Variants of an antibody Fv against a DUF600 family protein

The starting design was an antibody Fv modelled against a DUF600 family protein from Gammaproteobacteria, with its VH loops making most of the contact. Every statement about binding here rests on computed structures and scores, and none on experiment. Residues are numbered sequentially along each chain, and those without a VH or VL label belong to the target.

Target sequence: MSDQALYQKIGQLLVDAGPSNAREIVVRAELFSEGDGGKYEFDYIDNGGVLDWFTPDGRAVGDLTELLVQLRDYFLINDLTAGKGAWSGCEISLAVDKMKLGIKFNYDE

Starting design: VH: EVQLVQSGAEVKKPGSSVKVSCKASGGFSVLYNYSWVRQAPGQGLEWMGVIYMLFDKANYAQKFQGRVTITADESTSTAYMELSSLRSEDTAVYYCARDVISPDEADSWGQGTLVTVSS VL: NFMLTQPHSVSESPGKTVTISCTRSSGSIGSSLIQWYQQRPGSAPTTVIYENSNRGSGVPDRFSGSIDSSSNSASLTISGLKTEDEADYYCQSIDASLKKYVFGGGTKLTVL

A model of the two together, with the target as the first chain:
Amino acid sequence: MSDQALYQKIGQLLVDAGPSNAREIVVRAELFSEGDGGKYEFDYIDNGGVLDWFTPDGRAVGDLTELLVQLRDYFLINDLTAGKGAWSGCEISLAVDKMKLGIKFNYDE
Amino acid sequence: EVQLVQSGAEVKKPGSSVKVSCKASGGFSVLYNYSWVRQAPGQGLEWMGVIYMLFDKANYAQKFQGRVTITADESTSTAYMELSSLRSEDTAVYYCARDVISPDEADSWGQGTLVTVSS
Amino acid sequence: NFMLTQPHSVSESPGKTVTISCTRSSGSIGSSLIQWYQQRPGSAPTTVIYENSNRGSGVPDRFSGSIDSSSNSASLTISGLKTEDEADYYCQSIDASLKKYVFGGGTKLTVL
Repeated sequence: MSDQALYQKIGQLLVDAGPSNAREIVVRAELFSEGDGGKYEFDYIDNGGVLDWFTPDGRAVGDLTELLVQLRDYFLINDLTAGKGAWSGCEISLAVDKMKLGIKFNYDE
Repeated sequence: EVQLVQSGAEVKKPGSSVKVSCKASGGFSVLYNYSWVRQAPGQGLEWMGVIYMLFDKANYAQKFQGRVTITADESTSTAYMELSSLRSEDTAVYYCARDVISPDEADSWGQGTLVTVSS
Repeated sequence: NFMLTQPHSVSESPGKTVTISCTRSSGSIGSSLIQWYQQRPGSAPTTVIYENSNRGSGVPDRFSGSIDSSSNSASLTISGLKTEDEADYYCQSIDASLKKYVFGGGTKLTVL
């Protein structure tokens, strides 16, 4: 699966899992080295500009982990890490009003 | 560092269709959205529609619903706008635009494509 | 949907400060982010402000954007006005429920 298809699936997942009044969703993820889970923080900014947090369904978290592991593998297979090795986590922002995804990767080494 | 380069000017007869292209020279990504905006002579900017690349969905201004189709071809890094059933009032410069992501990016608007509709 | 209303024209002398308003007709100005575009005569538009207050690439810091919830409006402020700032300026937002873009009617800035 291409990285573009993975981004599309991540975006749809977050729209479905997030609050209906979210203007922006922010996810901070730290993936376990085994690729079977991670640590997550889910925040959103509502239509009034107010920051709050949310907890998605556990199935949504599991699906997100699977997508992020596939994205990490895609980066490694296609040599997209600029010699840094596998990224350990990421910050995802979804601007729901603009239907637009941003992602920043964290490299702990 | 992405440049949006549009197809050349066109002269069309009423009742025909026009398809304007917009190529992203630095590559194409589903992380960007592409809008089409037109400007009739002496008039302001008029939004026609957008393709939300992340969700593979287009959305159109009500005025153009049924006449406009906005698509994208990832393999050629090109967005398209097709306007059918052309009328003289469709004479305008047609722009494509991409959302600005950061202060380091170049211009987010194409150079414009003049479409002239005359009998 | 809502409308974004801008003054048709504004003018000010070089070196002074001008503010261009963009008033939303219904719903909160804060429910979606505001962009500002500059269009010089004969040119394509360029982005001067995105997401309420961020300057576009190469835009000098004398350009600033702000939101005022009490007047339900956005503002583009240009300080230290220069003759090259003479242009048309457009605000733009998104109707979050319809996922449609909304443009203001534009403001012609004259630098006298």

VH V30, VH L31, VH L54 and VH F55 lay against a helical face running from Q4 to V15 and the nearby strand residues M99 and L101. VH N33, VH Y52 and VL I94 gathered around K98, which formed a salt bridge with VL E51.

The first mutant combined VH S29->H and VH N33->M. The serine had only brushed Q4, while the asparagine hydrogen-bonded to the backbone of K98. The pair scored far below the start and was dropped. It could not be placed reliably on the target. Methionine cannot replace the amide's hydrogen bond, a plausible cause, although the histidine may share the blame.

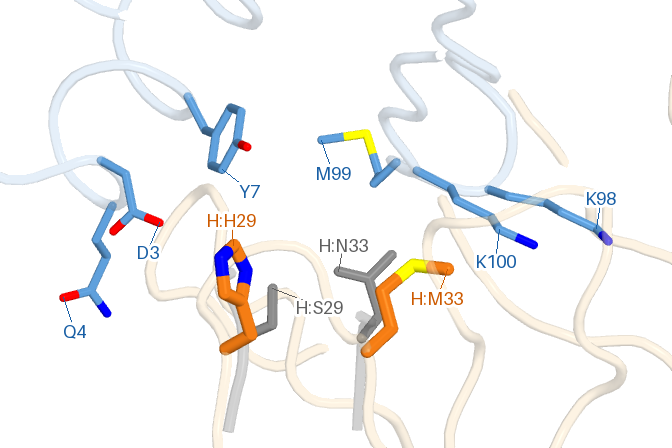
VH S29->H and VH N33->M near Q4 and K98, with old side chains in gray, new ones in orange and target residues in blue. The close-ups each come from a single predicted structure, whose polar contacts are dashed; the text goes by what most predictions agree on, which may be fewer bonds.

VH M53->P and VL A96->S replaced a methionine whose backbone hydrogen-bonded to Q8 and an alanine at the edge of D97. The predicted effect was positive, and both changes were kept. Those contacts persisted, while VH L54 gained packing against K100, VH D99 lost it, and VL I94 left D97. Proline may have stiffened the loop in a useful shape, but neither change was tested alone.

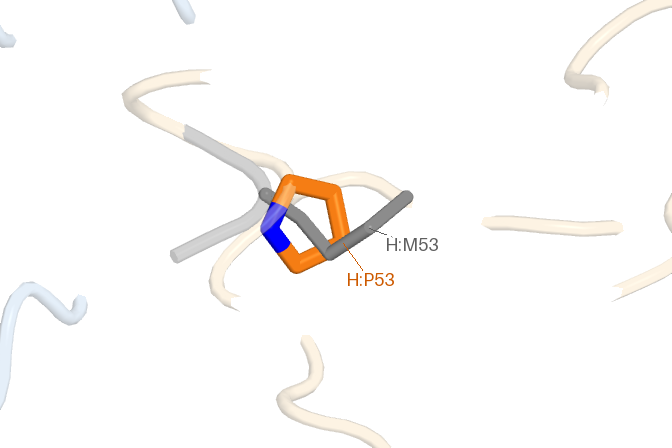
VH M53->P, with no target residue near enough to be drawn.

VH F28->I and VL L33->V altered residues that grazed Q4 and K98, respectively. This mutant scored above the best design so far and took its place. Both smaller side chains remained marginal to the interface, so the contacts do not explain the gain.

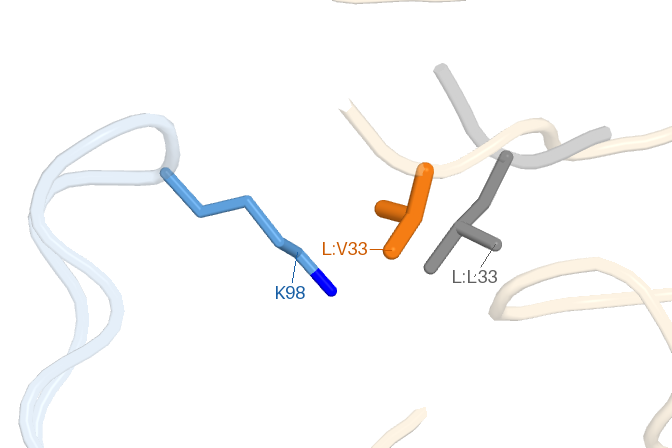
VL L33->V beside K98.

In VH L31->I with VH P53->Q, the leucine had rested on Y7 and L101, and the proline backbone had bonded to Q8. The changes were predicted to destabilize the complex greatly and were discarded. No dependable binding geometry emerged. Branching near the backbone may have spoiled the leucine's fit, or glutamine may have loosened the neighboring loop.

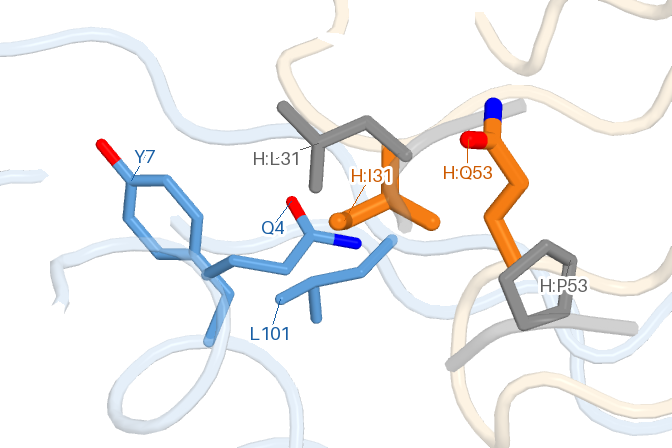
VH L31->I and VH P53->Q with Q4, Y7 and L101.

VH V30->F was paired with VL S31->Q. The valine had nestled among Q4, Y7 and Q8, its backbone hydrogen-bonded to Q4, whereas the serine scarcely reached R23. The mutant was far inferior by the score and was set aside. Its placement was uncertain, possibly because a phenyl ring was too large for the valine's space against the helix.

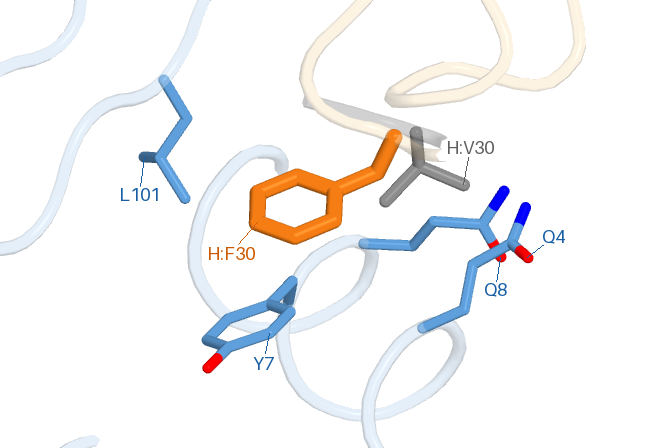
VH V30->F among Q4, Y7, Q8 and L101.

The single change VH F55->S removed a ring that covered G11, V15, L94 and M99. Its predicted effect was strongly negative, so phenylalanine stayed. The complex could no longer be modelled with confidence. A small polar serine probably left the hydrophobic patch between helix and strands unfilled.

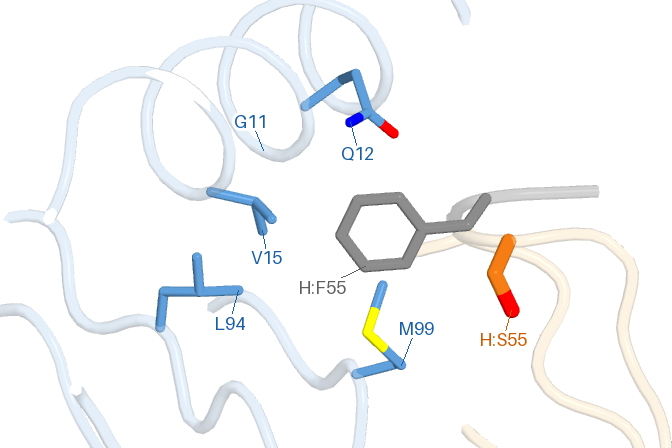
VH F55->S facing G11, Q12, V15, L94 and M99.

VH V100->G removed a side chain that had no consistent contact with the target. The change was predicted to stabilize the complex and was carried forward. The glycine backbone hydrogen-bonded to K100, and VH D56 gained a hydrogen bond to Q8. Glycine's small size and conformational freedom likely let the loop settle against the strand.

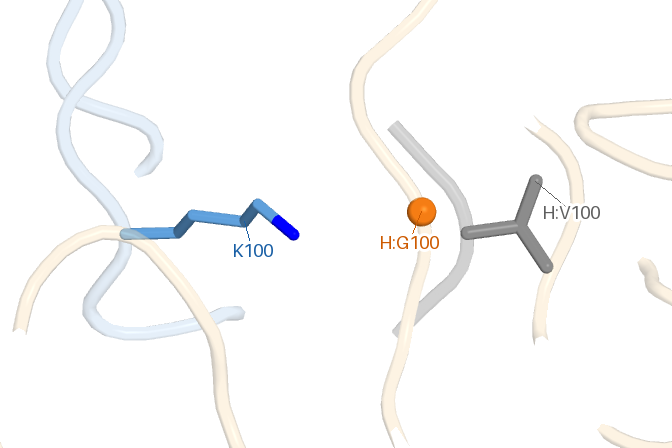
VH V100->G next to K100.

VH V30->H and VH F55->W changed the valine on Q4, Y7 and Q8 and the phenylalanine on the hydrophobic patch and Q12. The mutant scored below the best design so far and was not kept. Histidine retained packing on Q4 and Y7 but lost Q8 and the backbone bond. Tryptophan touched Q8, G11 and M99 and bonded to the M99 backbone, but gave up Q12, V15 and L94. Nearby hydrogen bonds also rearranged, suggesting that the larger rings displaced the loops.

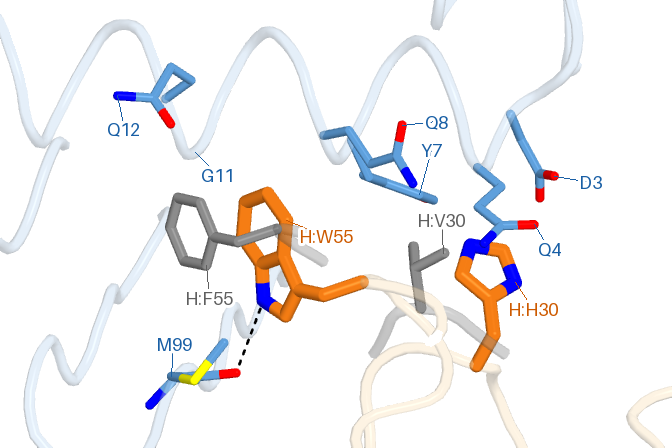
VH V30->H and VH F55->W with Q4, Y7, Q8, G11 and M99.

VH Y52->F and VL G30->F involved a tyrosine lying against K98 and M99 and a glycine that by then had no stable target contact. The score was essentially unchanged, and neither was adopted. VH F52 kept M99 but not K98, and VL F30 found no lasting partner. The tyrosine hydroxyl therefore seemed to contribute little.

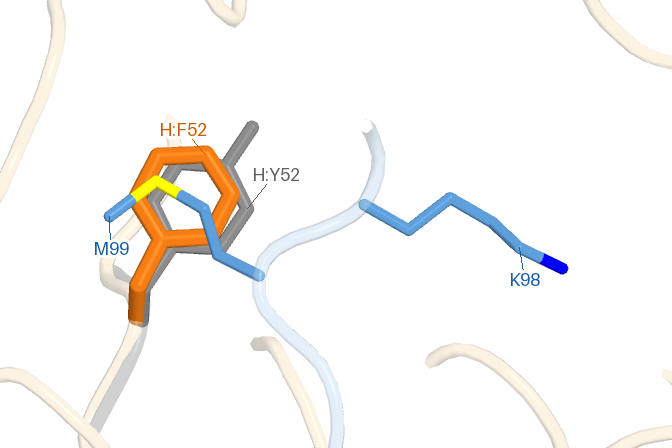
VH Y52->F beside K98 and M99.

VH G100->A added a methyl group to the residue whose backbone bonded to K100. It scored far below the glycine design, which was retained. The bond survived, but VH D99 lost its packing on K100, VH F55 left Q12, and VH D56 no longer bonded to Q8. Since valine was also inferior to glycine, this position probably needs a backbone shape or close approach that side chains hinder.

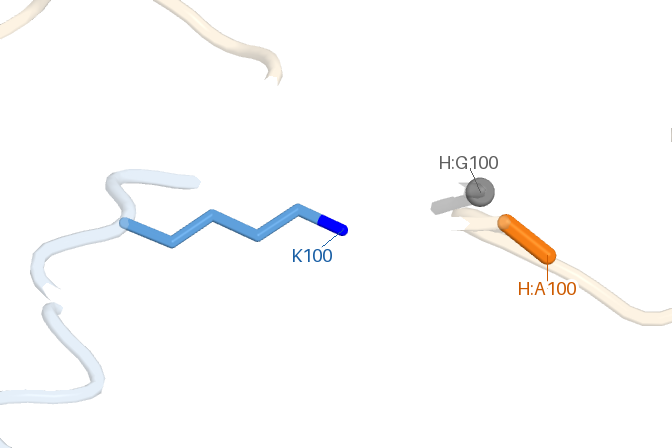
VH G100->A next to K100.

Another mutant joined VH S29->T, at the fringe of Q4, to VH F55->I, on the hydrophobic patch. The predicted effect was large and negative, and both were dropped. Threonine stayed peripheral, while isoleucine reached only M99. Contacts from VH L54 to K100, VH D56 to Q8 and VH K57 to M99 also disappeared. Poorer coverage of the patch was the likelier cause, though it was not isolated.

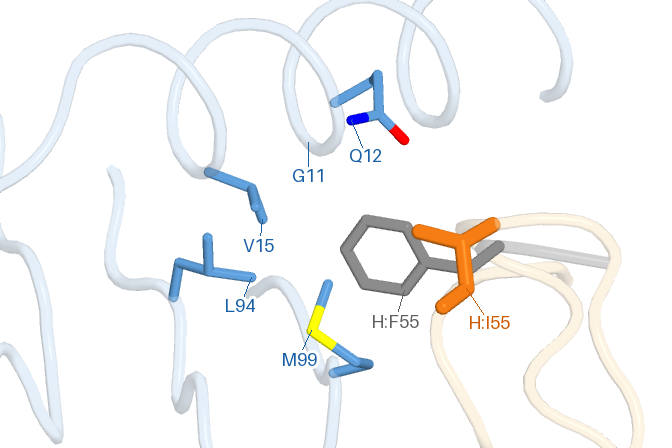
VH F55->I with G11, Q12, V15, L94 and M99.

VH F55->I was also combined with VH Y52->F, changing the aromatic residues on the patch and on K98 and M99. This mutant was inferior by the score and was rejected. VH F52 held both of the tyrosine's partners, but isoleucine again touched only M99, and the same neighboring contacts were lost. The earlier neutral result involving VH F52 pointed to isoleucine as the probable liability.

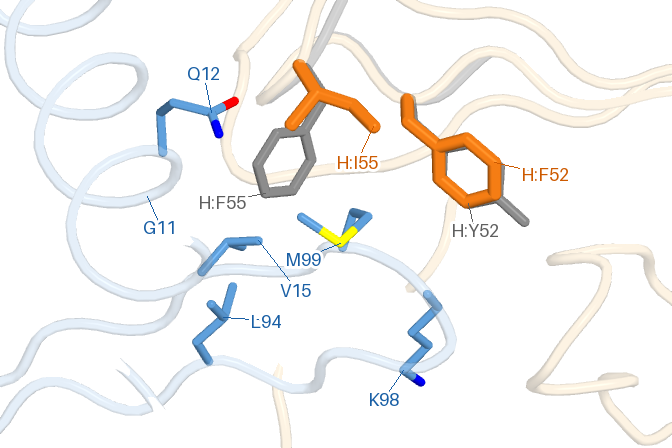
VH Y52->F and VH F55->I near V15, L94, K98 and M99.

VH L54->V and VH F55->Y replaced the leucine against Y7, K100 and L101 and the adjacent ring on the patch. Together they were predicted to destabilize the complex severely, and neither was kept. No reliable arrangement was obtained. Valine may have been too short, or the tyrosine hydroxyl poorly suited to nonpolar surroundings.

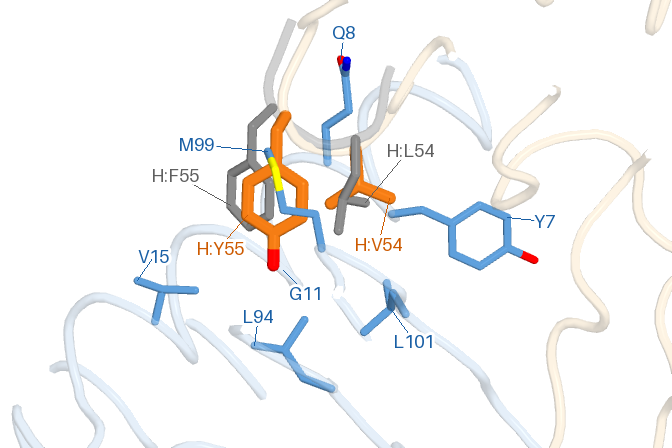
VH L54->V and VH F55->Y with Y7, G11, V15, M99 and L101.

VH D56->L exchanged the aspartate that hydrogen-bonded to Q8. The predicted effect was neutral, and aspartate remained. Leucine made only glancing contact with Q8, implying that this hydrogen bond was dispensable and was unlikely to explain the benefit of VH G100.

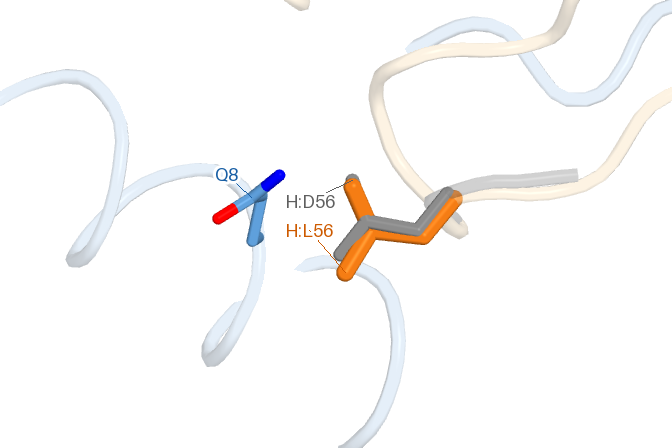
VH D56->L beside Q8.

VH L31->N and VH F55->I altered the leucine on Y7 and L101 along with the ring spanning the patch. The mutant scored far below the best design so far and was discarded. Asparagine packed against and hydrogen-bonded to K100 and L101, but both it and VH L54 lost Y7. Isoleucine held only Q12 and M99. The added polar bonds apparently could not repay the lost hydrophobic packing.

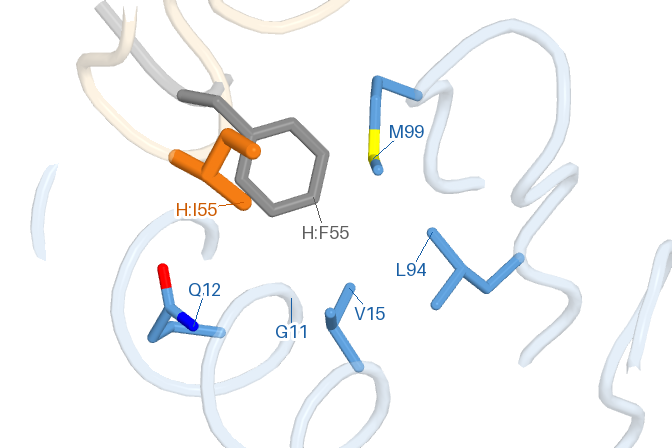
VH F55->I facing G11, Q12, V15, L94 and M99.

VH V30->I and VH D99->T changed the valine against Q4, Y7 and Q8 and an aspartate that now packed and formed a salt bridge with K100. The pair was far inferior by the score and was not adopted. Its position on the target was unresolved. Crowding at the helix, loss of the charge pair or both could account for this.

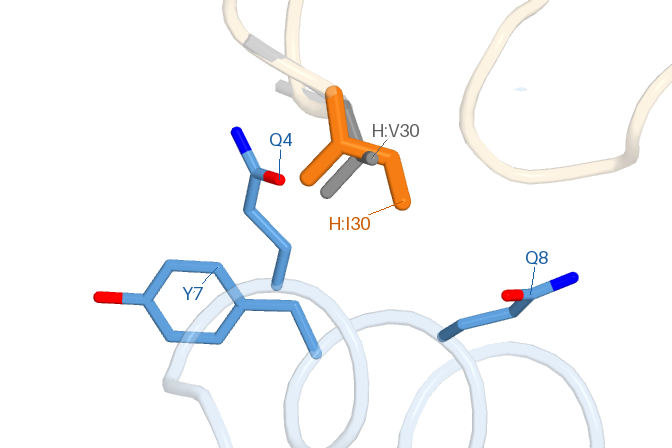
VH V30->I among Q4, Y7 and Q8.

The best design overall carried VH F28->I, VH M53->P, VH V100->G, VL L33->V and VL A96->S. It scored far above the start, and its interface was predicted with confidence.

Final design: VH: EVQLVQSGAEVKKPGSSVKVSCKASGGISVLYNYSWVRQAPGQGLEWMGVIYPLFDKANYAQKFQGRVTITADESTSTAYMELSSLRSEDTAVYYCARDGISPDEADSWGQGTLVTVSS VL: NFMLTQPHSVSESPGKTVTISCTRSSGSIGSSVIQWYQQRPGSAPTTVIYENSNRGSGVPDRFSGSIDSSSNSASLTISGLKTEDEADYYCQSIDSSLKKYVFGGGTKLTVL

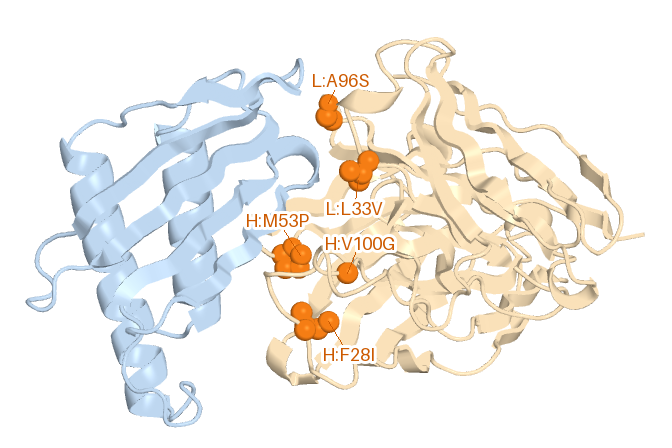
The whole final complex, with the target in pale blue, the binder in pale orange and side chains that differ from the start as orange spheres.

For this target, the predictions favored closely fitted hydrophobic residues between the helix and strands: phenylalanine at VH 55 over G11, V15, L94 and M99, leucines at VH 31 and VH 54 against Y7 and L101, and a compact valine at VH 30. They also favored glycine at VH 100, with its backbone bonded to K100, and a design with proline at VH 53. The best design kept polar partners for the lysines, with VH N33 and VL E51 at K98 and VH D99 at K100. Of these preferences, only those at VH 55 and VH 100 were supported by single changes. The VH Y52 hydroxyl and the VH D56 hydrogen bond appeared optional. The predictions argued against replacing VH F55, adding a side chain at VH 100, enlarging VH 30, or trading hydrophobic packing for extra hydrogen bonds.